Nanobody substitutions against cytochrome c oxidase assembly factor 6

The target was cytochrome c oxidase assembly factor 6 from Dothideomycetes, possibly a single domain of it.

Target sequence: MGWLPAWGSTSEPERPSSTSDTANSDDYRPPGRQTRARCWDSRDVFNECLNRNNILDAIKDKDAADKACRKESDLFEKNCASSWVTYFKQRRVAEYEKEQMLKKQEAQTLASR

Starting nanobody, numbered sequentially along the chain: QVQLVESGGGSVQAGGSLRLSCAASGNTSSIYSMGWFRQAPGKEREGVAALIRTIDLPYYADSVKGRFTVSLDNAKNTVYLQMNSLKPEDTALYYCAANVKRSVLGLLRVDLYDYWGQGTQVTVSA

The two are predicted to dock like this:
């Protein structure tokens, strides 16, 4: 018999499927297509619940977010790796703050003209 | 195009059970969420239960929580509504609906849904 893998499939750590060749780090690679859809859909449902409850920062306001959006938060944490959950919560705040800064710059530019 | 065909309606006494089925055909890969709606005579159509195909988060109207269970068989493109502990106020024409928008804004809202079945009658006698 030719060369067979002597070690089966257990010698490598579990990690999300890669979607990019630039990802050589451990857990920052996005999950596979179907798993990514579940994670992203759960994120969107959670973010919509935050919107309805006027919560921007789910990390700072974790108790309020968990009280108002418990089912959505549980599902988001179930369907996404914990590092992705933290990343998406931080990204939501960063994107909002970026939008506010750009609106302020645009308003200041129009006022100076 | 998506076609939806409901079945399983009928008459039952209060406290009884019925199971509705809705088979989807056509461009079923475009379906993002599916739901059950109902309309009693003289009333507006209202959402009963819904779910997104990719995640296991069923959504229910308060009036049916704990009595109704929505489920989906993706292999058969069929959504089900198990109705237990039926009450006379559950009497209505029940519709299956499919949402092809990628919006999660109000999964029990009628205006979210693009495709509708013809409905199946459920009658609950006292």
């Amino acid at each position: 018999m030719g060369w067979l893998p002597a070690w089966g499939s257990t010698s490598e750590p579990e990690r999300p499927s890669s979607t990019s060749d630039t990802a050589n780090s451990d857990d920052y690679r996005p999950p596979g297509r179907q798993t990514r859809a579940r994670c992203w859909d759960s994120r969107d449902v959670f973010n919509e619940c935050l919107n309805r409850n006027n919560i921007l920062d789910a990390i700072k306001d974790k108790d309020a977010a968990d009280k108002a959006c418990r089912k959505e938060s549980d599902l988001f944490e179930k369907n996404c790796a914990s590092s992705w959950v933290t990343y998406f919560k931080q990204r939501r705040v960063a994107e909002y703050e970026k939008e506010q800064m750009l609106k302020k710059q645009e308003a200041q530019t129009l006022a100076s003209r | 195009q998506v076609q939806l065909v409901e079945s399983g309606g009928g008459s039952v006494q209060a406290g009884g059970s019925l199971r509705l089925s809705c088979a989807a055909s056509g461009n079923t890969s475009s379906i993002y969420s599916m739901g059950w709606f109902r309309q009693a005579p003289g009333k507006e159509r209202e959402g009963v239960a819904a779910l997104i195909r990719t995640i296991d988060l069923p959504y229910y109207a308060d009036s049916v929580k704990g009595r109704f269970t929505v489920s989906l068989d993706n292999a058969k493109n069929t959504v089900y509504l198990q109705m237990n502990s039926l009450k006379p106020e559950d009497t209505a024409l029940y519709y299956c609906a499919a949402n092809v928008k990628r919006s999660v804004l109000g999964l029990l809202r009628v205006d979210l849904y693009d495709y509708w079945g013809q409905g199946t009658q459920v009658t609950v006698s006292a």

All structures and binding outcomes here were predicted by computation, and none was measured in an experiment.

Mutant 1. The starting binder, the first template, was altered by S33T, T54S and D56G. Its predicted grip on the target stayed about the same. In CDR2, serine kept the hydroxyl of T54 and its hydrogen bond to target D41. Position 33 in CDR1 had no lasting contact either way, while positions 55 and 56 lost touch with target L75. The template was unchanged.

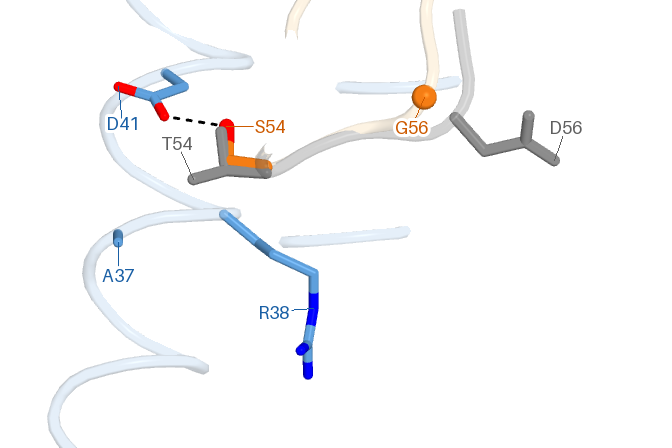
T54S and D56G near target A37, R38 and D41, with old side chains gray, new ones orange and target residues blue. These views use one predicted model apiece and draw its polar contacts as dashes; some don't hold up in repeat predictions, and the text doesn't count them.

Mutant 2. Under L105A and D111S, both in CDR3, interaction with the target was predicted to be favoured. L105 had rested against target E48, which alanine only grazed, and position 111 made no persistent contact before or after. These contacts did not explain the gain, although removing an aspartate may have suited this acidic site. The mutant became the template.

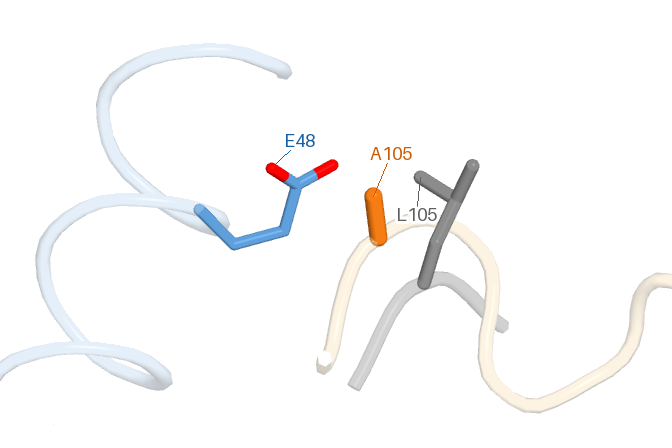
L105A beside target E48.

Mutant 3. With I55V, R102Q and V104I included, the binder was predicted to fall far below the template, and no reliable pose emerged. Binder I55 had lain against target R38, D41, V45 and L75. In CDR3, R102 had formed a salt bridge with target D41, and V104 had met target D44, V45 and E48. Glutamine removed a charge and the other substitutions resized snug side chains, so any could have contributed.

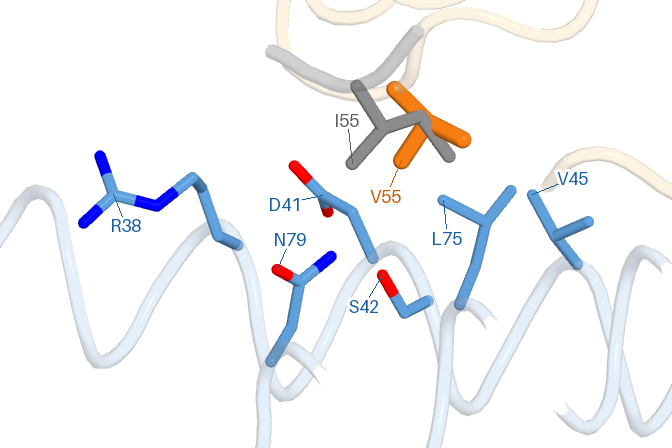
I55V among target R38, D41, S42, V45, L75 and N79.

Mutant 4. The I55R and Y59F mutant was predicted to bind far less tightly than the template, with no trustworthy placement. Both sites lay in CDR2. Y59 had only brushed target V45, R52 and E72, and lost just a hydroxyl. The likelier cause was the long, charged arginine at 55, where isoleucine had covered nonpolar target V45 and L75.

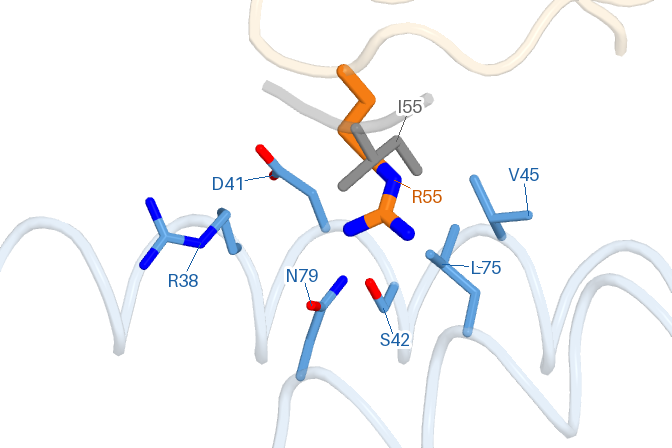
I55R laid onto the template's pose, near target R38, D41, V45 and L75.

Mutant 5. The binder was altered by T54V and A105R. Its predicted grip was greatly loosened, and its position became uncertain. Valine resembles threonine in shape but lacks the hydroxyl for bonding to target D41. Arginine might have paired with target E48, but also put bulk where a small alanine had sat. The two effects could not be separated.

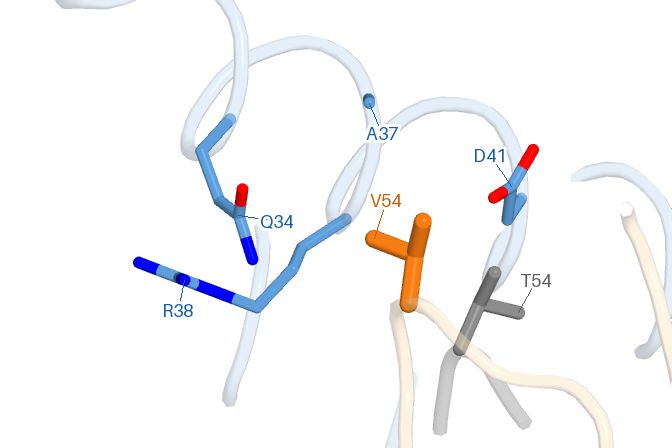
T54V near target Q34, A37, R38 and D41.

Mutant 6. Under I55V, A105F and G106I, interaction was predicted to be strongly disfavoured, leaving no dependable pose. Binder A105 and G106 had both skimmed target E48, so large hydrophobic replacements may have crowded that carboxylate or strained CDR3. Shortening I55 could also have left a gap against the target.

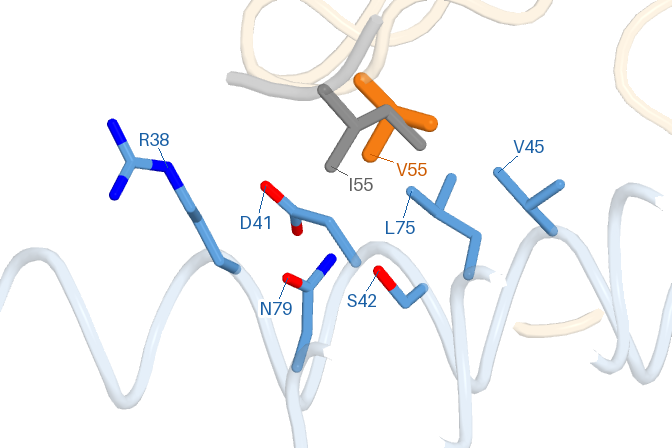
I55V with target R38, D41, S42, V45, L75 and N79.

Mutant 7. With T54R, I55H and L57H included, the binder was predicted to underperform the template badly, and could not be placed reliably. This removed the hydroxyl that bonded to target D41 and put polar rings at two aliphatic CDR2 positions. L57 had lain along target K71, E72 and L75. The long side chains of lysine and glutamate offer carbon surface that a leucine can use.

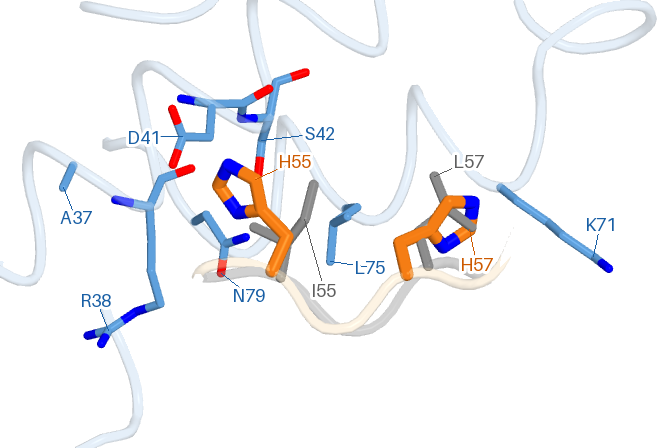
I55H and L57H laid onto the template's pose, near target R38, D41, K71 and L75.

Mutant 8. The I52M, I55W and R102Y mutant was predicted to bind much more weakly than the template, without a credible pose. Binder I52 in CDR2 had made only glancing contact with target D41 and V45. More probably, tryptophan was too bulky for the space I55 had filled, or tyrosine could not replace the charge pairing of R102 with target D41.

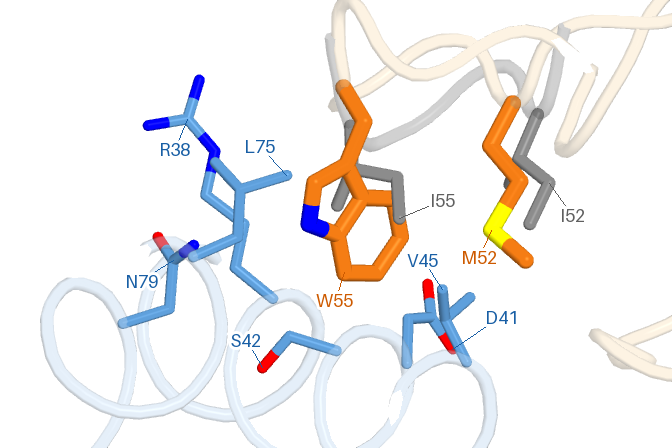
I55W and I52M near target R38, D41, V45 and L75.

Mutant 9. The binder was altered by Y32K, I52K and Y59I. Its predicted grip was loosened. Binder K52 gained salt bridges to target D41 and D44, and I59 settled against target V45 and E48. However, position 32 in CDR1 lost both its packing and its hydrogen bond to target D41. The pose shifted, pulling binder V104 off the target and bringing binder K65 near the like-charged target R52. The new salt bridges apparently did not repay those costs.

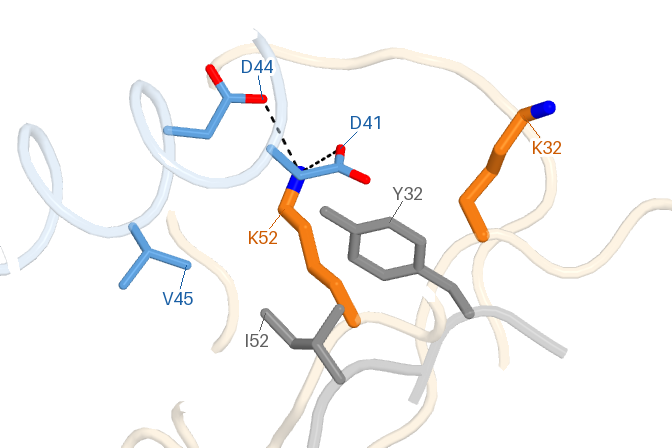
I52K and Y32K with target D41, D44 and V45.

Mutant 10. Under I55D, L57I and V104A, interaction was predicted to be heavily disfavoured, and no convincing pose remained. Aspartate at 55 would have brought negative charge close to target D41 and the nonpolar V45 and L75. Isoleucine moved the branch point at 57, and alanine offered less surface to target D44, V45 and E48. Each was a plausible cost.

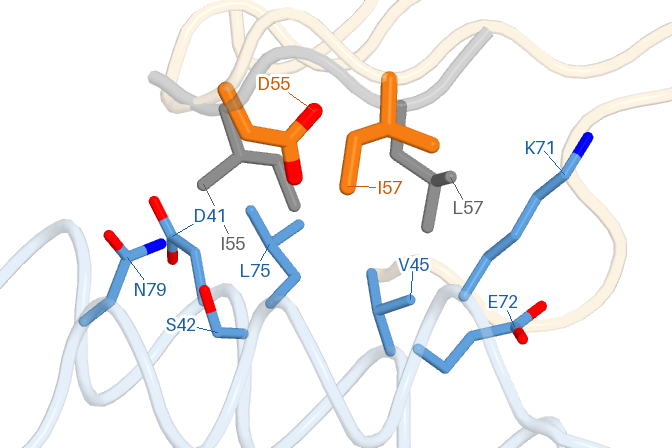
I55D and L57I laid onto the template's pose, near target D41, V45, K71, E72 and L75.

Mutant 11. With T54S and R102P included, the binder was predicted to underperform the template. S54 kept the bond to target D41 and added a backbone hydrogen bond with target R38, but P102 lost the salt bridge to D41. Binder I55 slid from target V45 and L75 toward S42, and binder L57 traded target K71 for V45. Since T54S had been tolerated in mutant 1, proline was the stronger suspect.

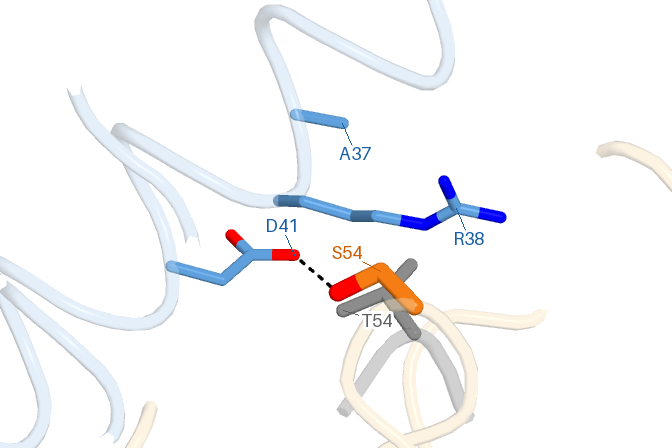
T54S near target A37, R38 and D41.

Mutant 12. The Y32N and V104W mutant was predicted to bind far less tightly than the template. N32 no longer held target D41, and W104 lay against target D41, D44 and V45, leaving E48. Binder R102 gained a salt bridge to target D44, but binder I55 and L57 lost target L75 and E72, respectively. Losing the ring at 32, adding bulk at 104, or both may have spoiled the fit.

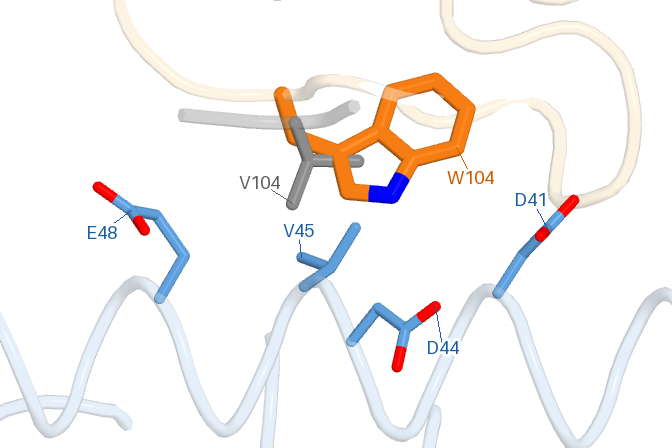
V104W against target D41, D44, V45 and E48.

Mutant 13. The binder was altered by T54I, I55L and G106P. Its predicted grip was sharply loosened, with no well-defined pose. Isoleucine at 54 could not hydrogen-bond to target D41 through its side chain. Leucine kept the size of I55 but changed its shape, and proline would have stiffened CDR3 beside target E48. Even this gentle change at 55 could not be cleared of blame.

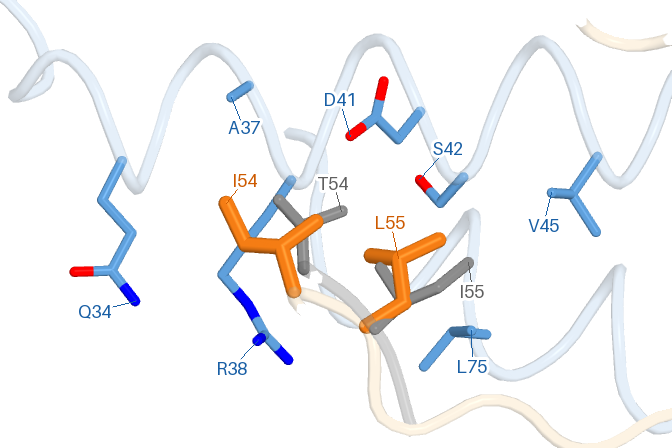
I55L and T54I near target R38, D41, V45 and L75.

Mutant 14. Under L57R and A105D, interaction was predicted to be disfavoured. Binder R57 kept contact with target L75 and formed a salt bridge to target E72, but also approached the positive target R52. Binder D105 placed negative charge beside target E48. The two repulsions may have outweighed the new attraction.

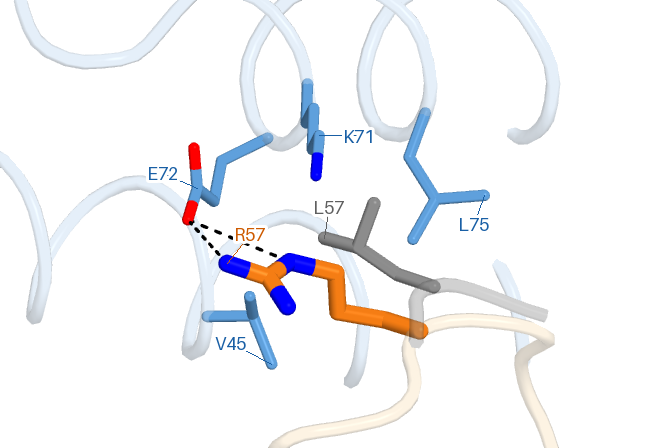
L57R among target V45, K71, E72 and L75.

Mutant 15. With I55H, R102L and A105H included, the binder was predicted to trail the template by a wide margin, and its pose was unresolved. Histidine replaced the aliphatic contact at 55, leucine could not form the salt bridge to target D41, and position 105 grew beside target E48. Changes at all three positions had appeared in earlier weakened mutants.

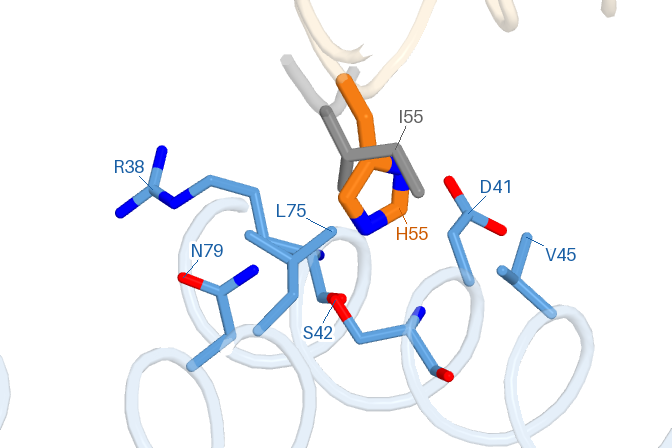
I55H laid onto the template's pose, near target R38, D41, V45 and L75.

Mutant 16. The S33T, M34F and P58A mutant was predicted to bind more tightly than the template. CDR1 positions 33 and 34 stayed clear of the target, while A58 in CDR2 gained a backbone hydrogen bond with target K71. Binder Y59 now hydrogen-bonded to target E72, and binder R102 to the backbone of target W40. Binder L57 exchanged target E72 for V45, and binder I55 lost target L75. Removing proline may have let CDR2 resettle, though its effect was not isolated. This became the template.

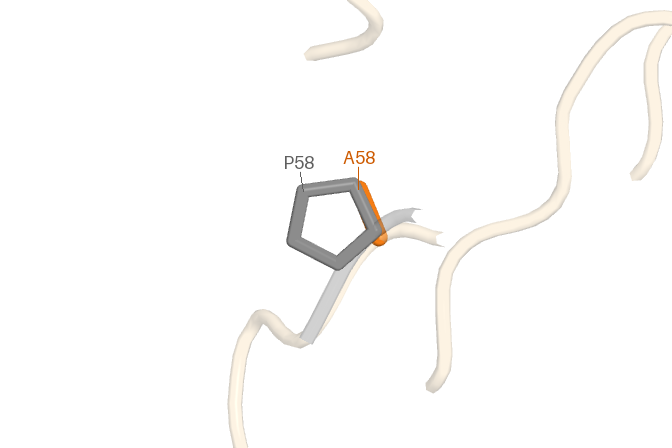
P58A, with no target residue close enough to be drawn.

Mutant 17. The binder was altered by I52L, A58W and V104F. Its predicted grip was loosened. L52 still just reached target V45, and W58 kept the backbone bond with target K71. Like the earlier tryptophan, F104 swapped target E48 for D41, and binder Y32 lost its packing on D41. A large ring at 104 may have competed for that space.

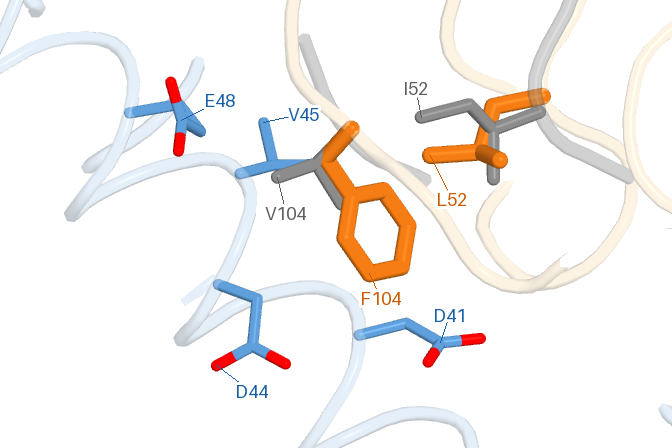
V104F and I52L with target D41, D44, V45 and E48.

Mutant 18. Under Y32F, K101R and S103I, interaction was predicted to be favoured. F32 gave up the hydrogen bond to target D41 but still lay against it, suggesting that the ring mattered more than the hydroxyl. CDR3 positions 101 and 103 had no lasting target contact before or after, so the contacts left the gain unexplained. These substitutions were kept.

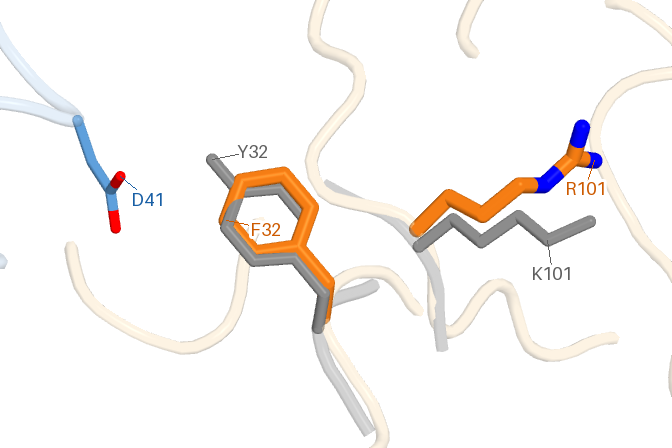
Y32F and K101R, with target D41.

Mutant 18 was the best design overall, carrying Y32F, S33T, M34F, P58A, K101R, S103I, L105A and D111S. Its modelled interface was confident, and its predicted binding was far better than that of the starting nanobody.

Final sequence: QVQLVESGGGSVQAGGSLRLSCAASGNTSSIFTFGWFRQAPGKEREGVAALIRTIDLAYYADSVKGRFTVSLDNAKNTVYLQMNSLKPEDTALYYCAANVRRIVAGLLRVSLYDYWGQGTQVTVSA

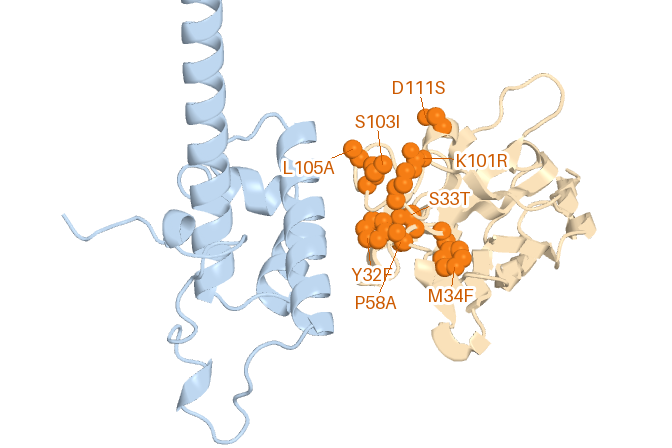
The final complex, with the target pale blue, the binder pale orange and side chains that differ from the start as orange spheres.

The predictions favoured a binder built around D41 and V45 on the target's helical surface. Target D41 was best served by an aromatic ring at binder position 32, a small hydroxyl side chain at 54 and arginine at 102, which finally also paired with target D44 despite lying near target R43. Aliphatic I55, L57 and V104 surrounded target V45, reaching between them to target R38, K71, L75, D44 and E48. Binder Y59 hydrogen-bonded to target E72, and a small alanine at 105 suited target E48.

The predictions argued against replacing I55, since every mutant that did so fared far worse, though always alongside other substitutions. They also disfavoured mutants that removed the hydroxyl at 54 or the arginine at 102, put large rings at 104, or brought like charges near target E48 or R52. The predicted gains came from combinations that preserved the central side-chain chemistry and adjusted the residues around it.